Substitutions in a minibinder directed at acyl carrier protein

The target was acyl carrier protein from Pseudomonadota.

Target sequence: MSEQQVFEHISTIVTRILSDKGQSPATLTPSTELLGGGVGIDSLDLAMLVRELEEVMGFDPFENGFIEFRTAGELAKLYVR

Starting minibinder sequence: MSKEEILKILREVFGDKLSSLARLVILFYFADGGKDEEELLEKVREKFPEDFEELKEDIERFFKKLQ

Predicted starting complex, target first:
């Protein structure tokens, strides 16, 4: 799966999370910071996002330890094989 | 408590059969400024009700290692 396809999954999941909270969708770019970037998701929303990505992608890029990421693009890169 | 200590404890917990969700929940909570076990447990009960019992045990183990 390409980095762009992973990024689109991230955007879709974030949009759903915001909708479930009664908030308007945010427009994400690869440089958008997932926490503190004005997106409106909190730390546990981010954990939900990463969990759902694991289910979609079929693997866990954090299996051998945590890899830091800040932006949506950085997160997407962790899933590119 | 320092970021290095949190990362060290997370590495120790990663040696268990814990789900990635427990690791992510703990790390992101502390990265966002959290520090209170009871607060974290309330948040995970609300967000992850089907996973709560597993997460509770993992979170309690993490905080016990902080001593």
């Amino acid at each position: 799966m390409s980095e762009q396809q992973v990024f689109e999954h991230i955007s879709t999941i974030v949009t759903r999370i915001l909708s479930d909270k009664g908030q308007s969708p945010a427009t994400l770019t690869p440089s958008t910071e997932l926490l503190g970037g004005g997106v409106g998701i909190d730390s546990l929303d981010l954990a939900m996002l990463v969990r759902e990505l694991e289910e979609v992608m079929g693997f866990d890029p954090f299996e051998n330890g945590f890899i830091e990421f800040r932006t949506a693009g950085e997160l997407a890169k962790l899933y590119v094989r | 408590m320092s970021k290095e200590e949190i990362l060290k404890i997370l590495r120790e917990v990663f040696g268990d059969k814990l789900s990635s969700l427990a690791r992510l929940v703990i790390l992101f909570y502390f990265a966002d400024g959290g520090k209170d076990e009871e607060e974290l447990l309330e948040k995970v009960r609300e967000k992850f009700p089907e996973d709560f019992e597993e997460l509770k045990e993992d979170i309690e183990r993490f905080f016990k290692k902080l001593q």

Every structure and binding effect described here was computed, and none was measured.

1. The first mutant combined I9K in binder helix 1 with L27V in helix 2. I9 had no stable contact with the target, whereas L27 lay against target F66. Predicted affinity rose, and both substitutions entered the running best. K9 stayed off the interface, V27 still met F66, and binder V25 gained contact with target L44. The shorter side chain may have let helix 2 settle differently, although neither substitution was tested alone.

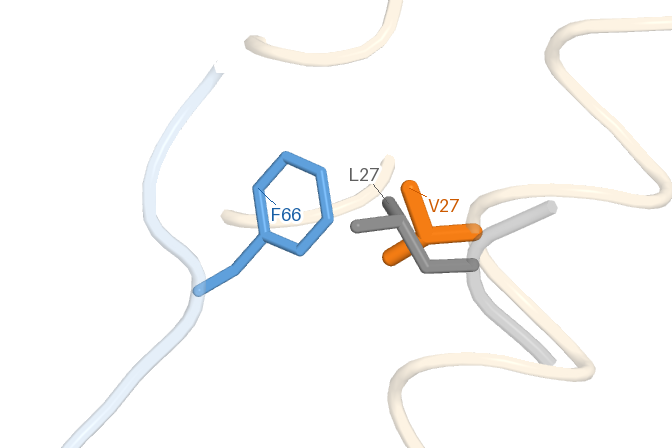
L27V beside target F66, with the old side chain in gray, the new one in orange and the target residue in blue. Each close-up shows one of several predicted models, with close polar atoms joined by dashes; the text counts only contacts that most of the models share.

2. A22S and F28E both altered helix 2. A22 had no lasting target partner, but F28 rested on a mostly hydrophobic patch formed by target S43, L46, A47, V50, F66 and F69. The pair was computed to be unfavorable. E28 retained only S43 and L46, and S22 remained uninvolved. A carboxylate probably suited this nonpolar surface poorly, though a cost from A22S could not be excluded.

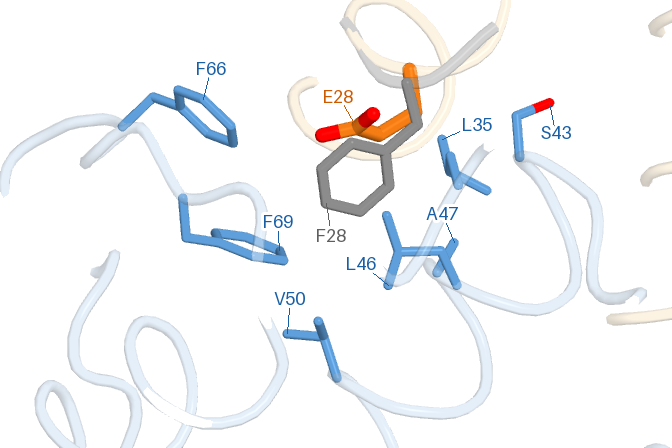
F28E among target L35, S43, L46, A47, V50, F66 and F69.

3. L7E replaced a helix 1 leucine that touched target F66, while D51E lengthened a helix 4 aspartate that formed a salt bridge with target R51. Predicted affinity fell. E51 kept the salt bridge, and E7 lay against target G65 and F66. Placing a charge beside the aromatic ring was a plausible cause, but the two effects were not separated.

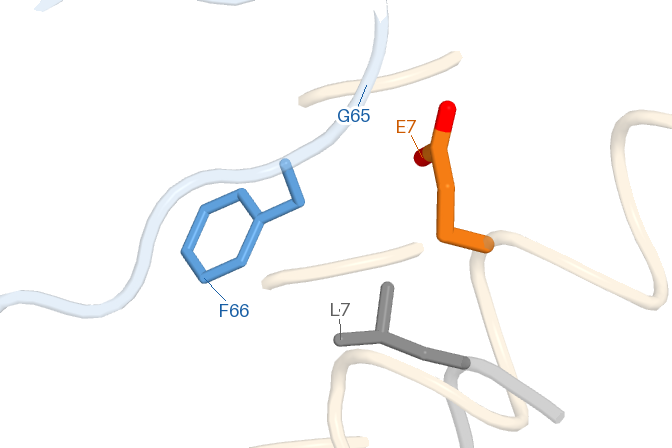
L7E with target G65 and F66.

4. In helix 3, K43R exchanged a lysine that paired with target D42 and leaned on target L44. The substitution was predicted to diminish binding. Arginine kept both interactions, so its own contacts offered no explanation. Elsewhere, binder L24 parted from target F62 and F66.

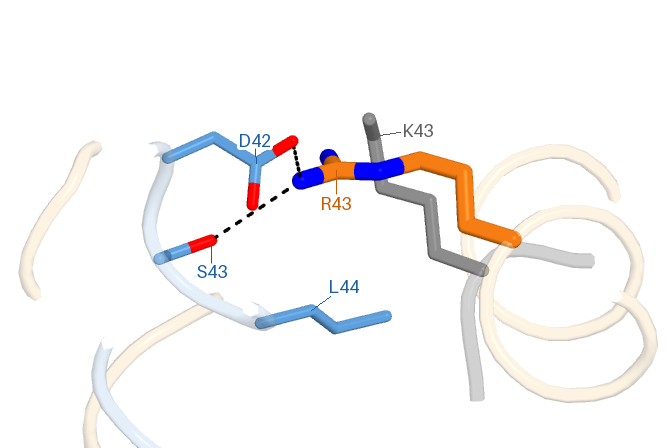
K43R near target D42, S43 and L44.

5. K47Y and F48Y changed neighboring positions in helix 3 and the following loop. K47 had formed a salt bridge with target D45, and F48 had nestled among target L44, A47, M48 and R51. The mutant was computed to be unfavorable. Y47 gave up the salt bridge and hydrogen-bonded to target D42. Y48 hydrogen-bonded to the backbone of L44 and M48 but packed only against M48. The new bonds apparently did not repay the lost charge pairing and packing.

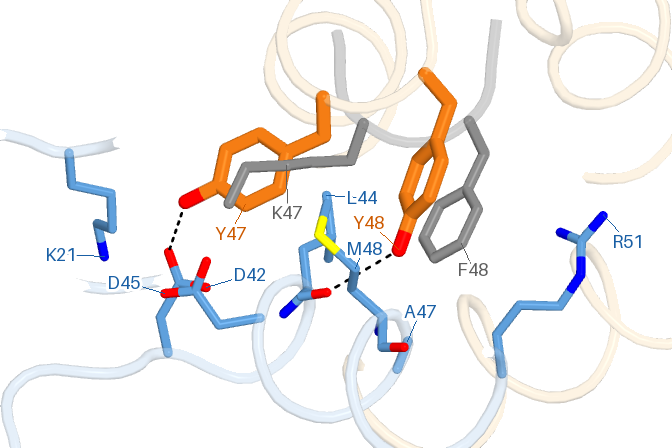
K47Y and F48Y with target K21, D42, L44, D45, A47, M48 and R51.

6. F28Y added a hydroxyl to the binder ring that covered target S43, L46, A47, V50, F66 and F69. Predicted affinity fell sharply. Y28 reached target L35 but lost A47 and V50. The patch may have had little room for a longer side chain and little tolerance for a polar tip, which must shed water on burial.

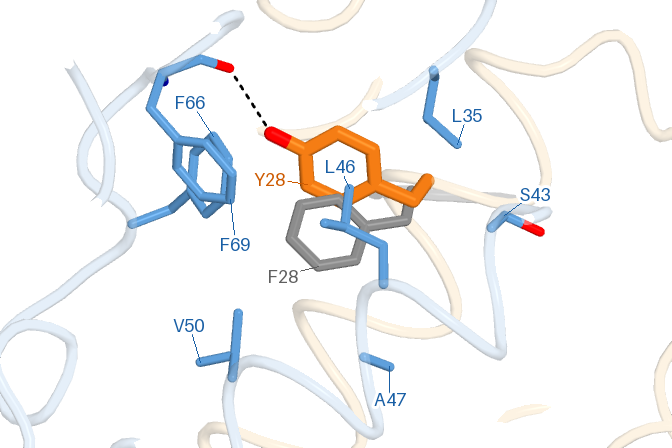
F28Y surrounded by target L35, S43, L46, A47, V50, F66 and F69.

7. F48Y was next made alone, at the loop position that contacted target L44, A47, M48 and R51. It was computed to be strongly unfavorable. Tyrosine again bonded to the backbone of L44 and M48 while its packing shrank to M48, suggesting that satisfying the hydroxyl drew the ring out of its seat. The milder loss in mutant 5 hinted that K47Y had partly compensated.

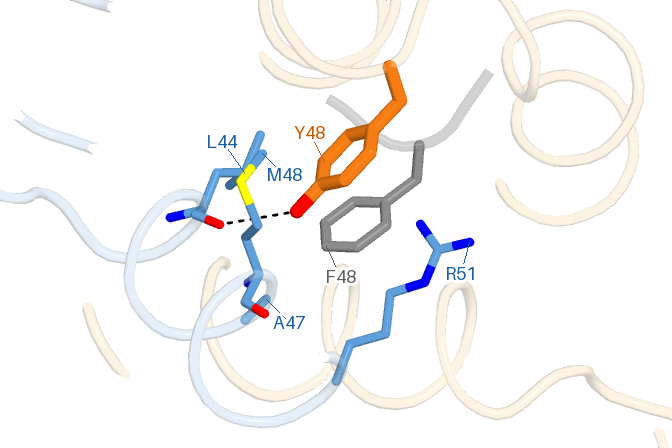
F48Y against target L44, A47, M48 and R51.

8. D32S, at a helix 2 residue resting on target S43, was combined with F48Y, at the ring adjoining target L44, A47, M48 and R51. Together they were predicted to diminish binding greatly. S32 only grazed S43, while Y48 made its backbone hydrogen bonds and lost A47 and R51. Because F48Y alone had caused a large loss, the contribution of D32S remained unclear.

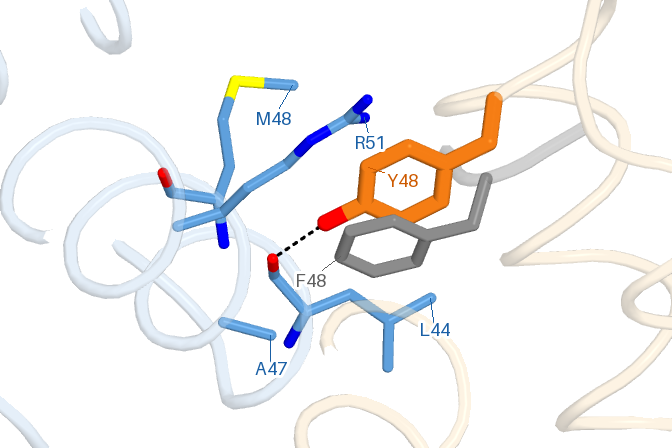
The F48Y substitution of this pair, with target L44, A47, M48 and R51.

9. K3E reversed the charge of a helix 1 lysine that formed a salt bridge with target E68, and K43R replaced the lysine beside target D42 and L44. Predicted affinity fell. E3 now placed a negative charge near E68, whereas R43 kept its partners and added a hydrogen bond to target S43. Repulsion may have contributed, but K43R had been unfavorable by itself.

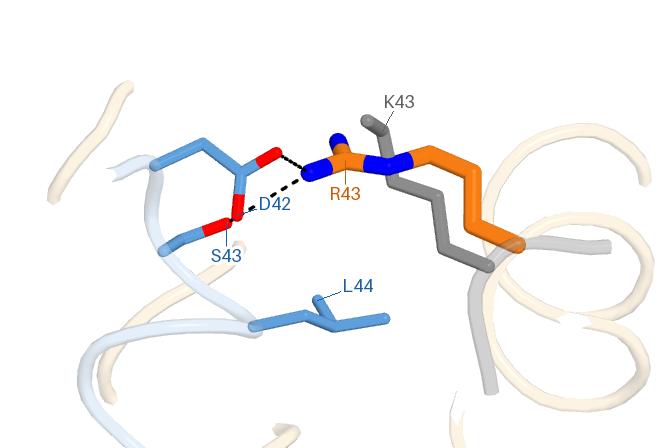
The K43R substitution of this pair, with target D42, S43 and L44.

10. F28L put a smaller, aliphatic side chain in place of the ring spanning target S43, L46, A47, V50, F66 and F69. It was predicted to boost binding and joined I9K and L27V in the running best. L28 touched only L46, A47 and F66, but binder L24 gained target A47, and binder S20 gained a hydrogen bond to the backbone of target F62. Leucine probably preserved the hydrophobic match while allowing the rest of helix 2 to fit better.

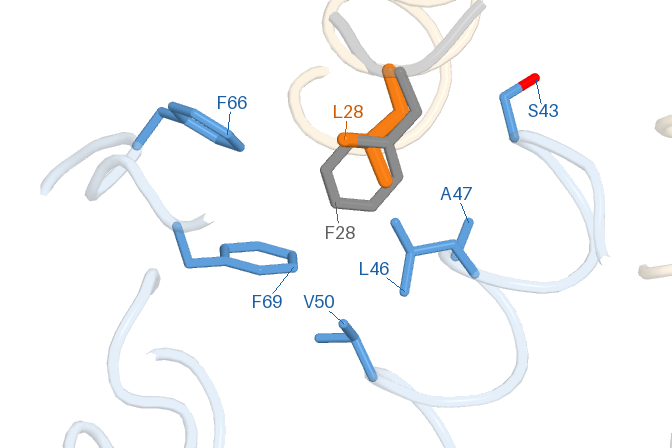
F28L facing target S43, L46, A47, V50, F66 and F69.

11. K43R was repeated on the new running best, in which K43 still engaged target D42 and L44. It was computed to be unfavorable. The salt bridge and packing both persisted, so the contacts again left the loss unexplained.

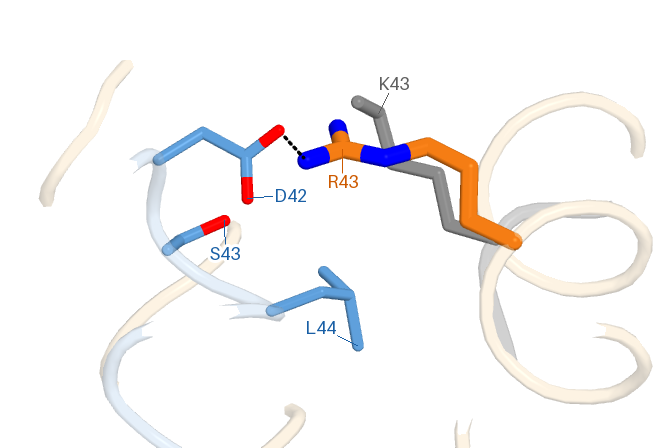
K43R alongside target D42, S43 and L44.

12. E57S removed a charge from helix 4, at a position without persistent target contact. Predicted affinity was essentially unchanged, and the substitution was not retained. Serine also stayed clear of the target, consistent with a position that mattered little to the interface.

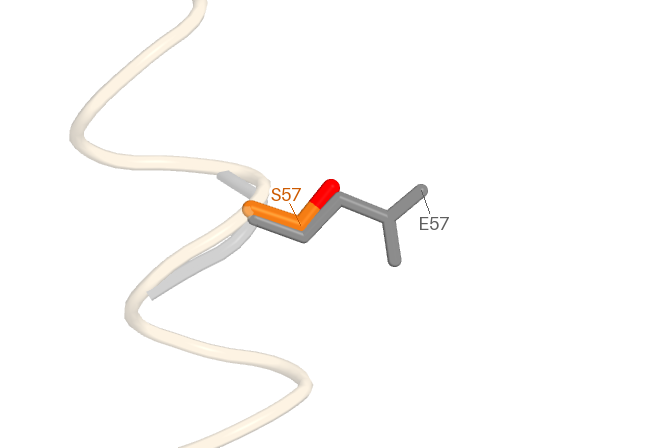
E57S, with no target residue near enough to be drawn.

13. L7I moved the branch point of the helix 1 side chain next to target F66. The change was computed to be roughly neutral, and the running best kept L7. Isoleucine also met F66, suggesting that either nonpolar shape could serve there.

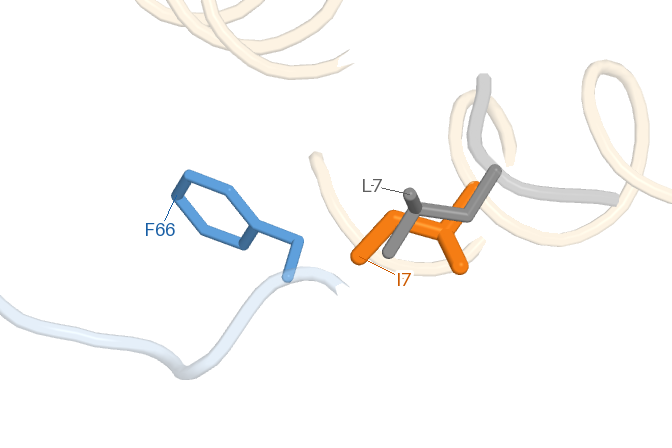
L7I next to target F66.

14. F48Y was revisited in the binder carrying L28, where F48 still lay among target L44, A47, M48 and R51. Predicted affinity fell steeply. Y48 formed the same backbone hydrogen bonds as before, this time packing against L44 and A47 only. Although the surviving contacts varied, tyrosine always packed less extensively than phenylalanine, a likely reason for the repeated losses.

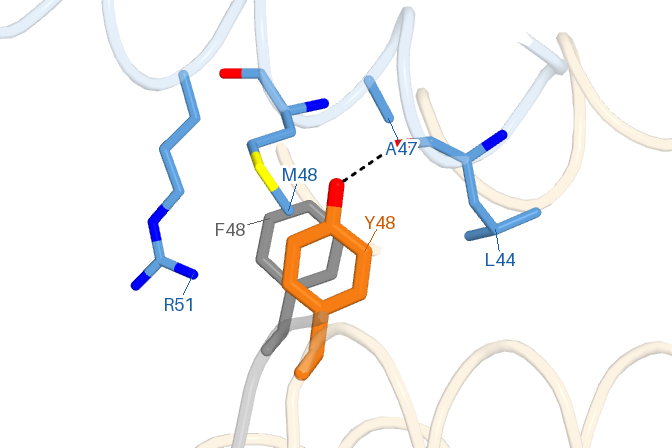
F48Y amid target L44, A47, M48 and R51.

15. L28W introduced an indole where leucine had touched target L46, A47 and F66. The substitution was computed to be highly unfavorable. W28 recovered all of the original phenylalanine's partners, yet binder L24 lost target A47 and binder S20 lost its bond to target F62. The bulky ring probably made its own contacts at the expense of the surrounding fit.

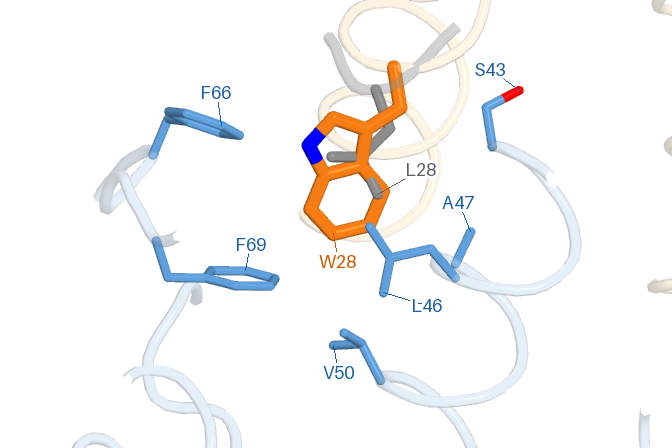
L28W with target S43, L46, A47, V50, F66 and F69.

16. L28W was then paired with Y29F in helix 2. L28 had contacted target L46, A47 and F66, while Y29 had merely brushed target S43 and L44. The pair was predicted to diminish binding severely. W28 spread across the patch again and added a backbone hydrogen bond with S43, while F29 remained marginal. Removing the neighboring hydroxyl evidently did not relieve the presumed crowding.

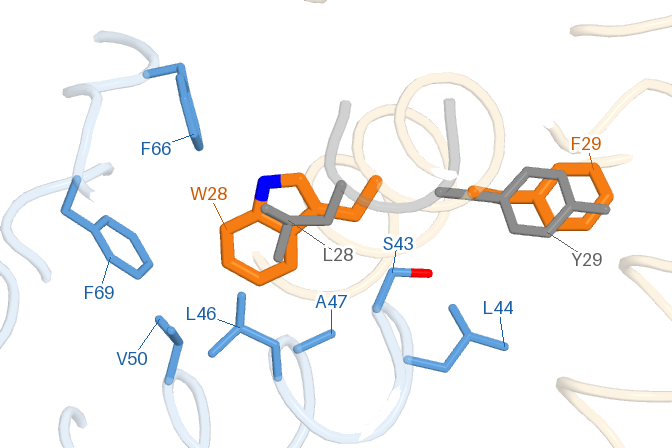
L28W and Y29F with target S43, L44, L46, A47, V50, F66 and F69.

17. D32E extended the aspartate lying against target L35 and S43, and K43R replaced the lysine at target D42 and L44. Predicted affinity fell a long way. Both new side chains hydrogen-bonded to S43, but E32 lost L35. The decline exceeded that of K43R alone, suggesting that the longer acid fitted poorly, at least in combination with arginine.

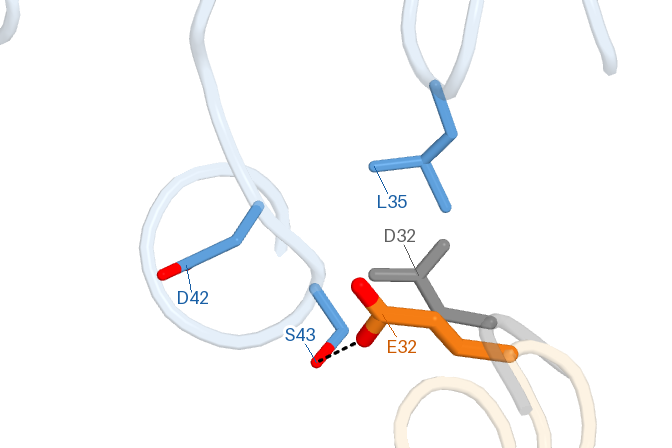
D32E near target L35, D42 and S43.

18. S20K replaced a helix 2 serine that hydrogen-bonded to target D60 and to the backbone of target F62. It was computed to be unfavorable. Lysine formed salt bridges with target E54 and D60 but surrendered the backbone bond. A short, well-placed hydroxyl may have been worth more than charge pairing through a long, flexible chain.

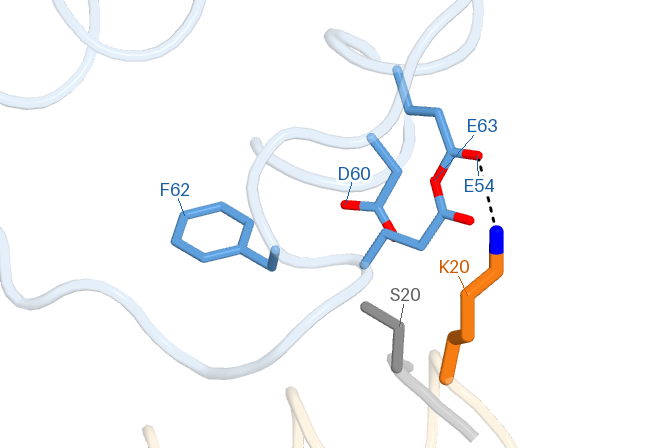
S20K with target E54, D60, F62 and E63.

19. Y29F, at a residue that skimmed target S43 and L44, was combined with K43R, at the lysine contacting target D42 and L44. The mutant was predicted to diminish binding. F29 stayed peripheral and R43 added a hydrogen bond to S43, while binder S20 lost its bond to target F62. The result resembled that of K43R alone, implying little effect from Y29F.

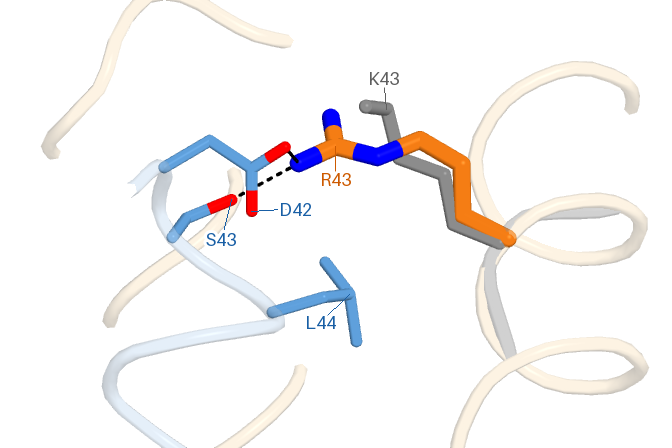
K43R shown with target D42, S43 and L44.

The overall best design was mutant 10, which carried I9K, L27V and F28L. Its predicted binding was far more favorable than that of the starting design, and its interface was modelled with confidence.

Final sequence: MSKEEILKKLREVFGDKLSSLARLVIVLYFADGGKDEEELLEKVREKFPEDFEELKEDIERFFKKLQ

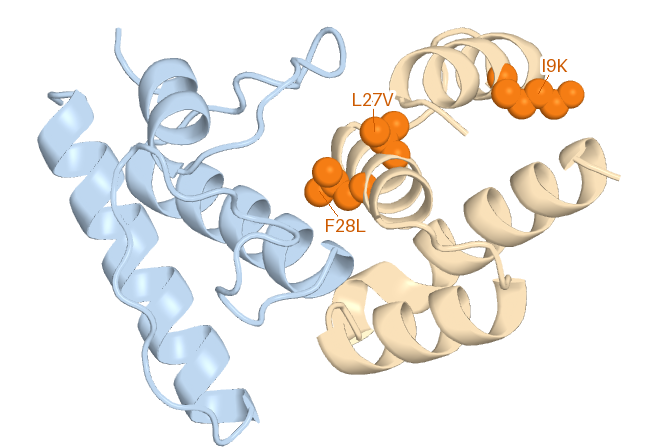
The final complex, with the target in pale blue, the binder in pale orange and the side chains changed by I9K, L27V and F28L as orange spheres.

The predictions favored a binder that laid compact hydrophobic side chains from helix 2 (L24, V25, V27 and L28) across target L44, L46, A47, V50 and F66. At binder position 28, leucine was preferred to phenylalanine, and both to larger rings. Binder position 48 called for phenylalanine against target L44, A47, M48 and R51, while position 7 accepted leucine or isoleucine beside target F66.

Around this core, the favored design matched binder K3, K43 and K47 with target E68, D42 and D45, respectively, and binder D51 with target R51. It also kept short polar side chains, with binder S20 at target D60 and F62 and binder D32 at target L35 and S43. The predictions argued against tyrosine at binder positions 28 and 48, tryptophan at 28, arginine at 43 and lysine at 20. Glutamate at 3, 7, 28 or 32 was also disfavored, although only in paired substitutions. Overall, they favored side chains that fitted the local size and polarity of the target over those that simply added contacts or hydrogen bonds.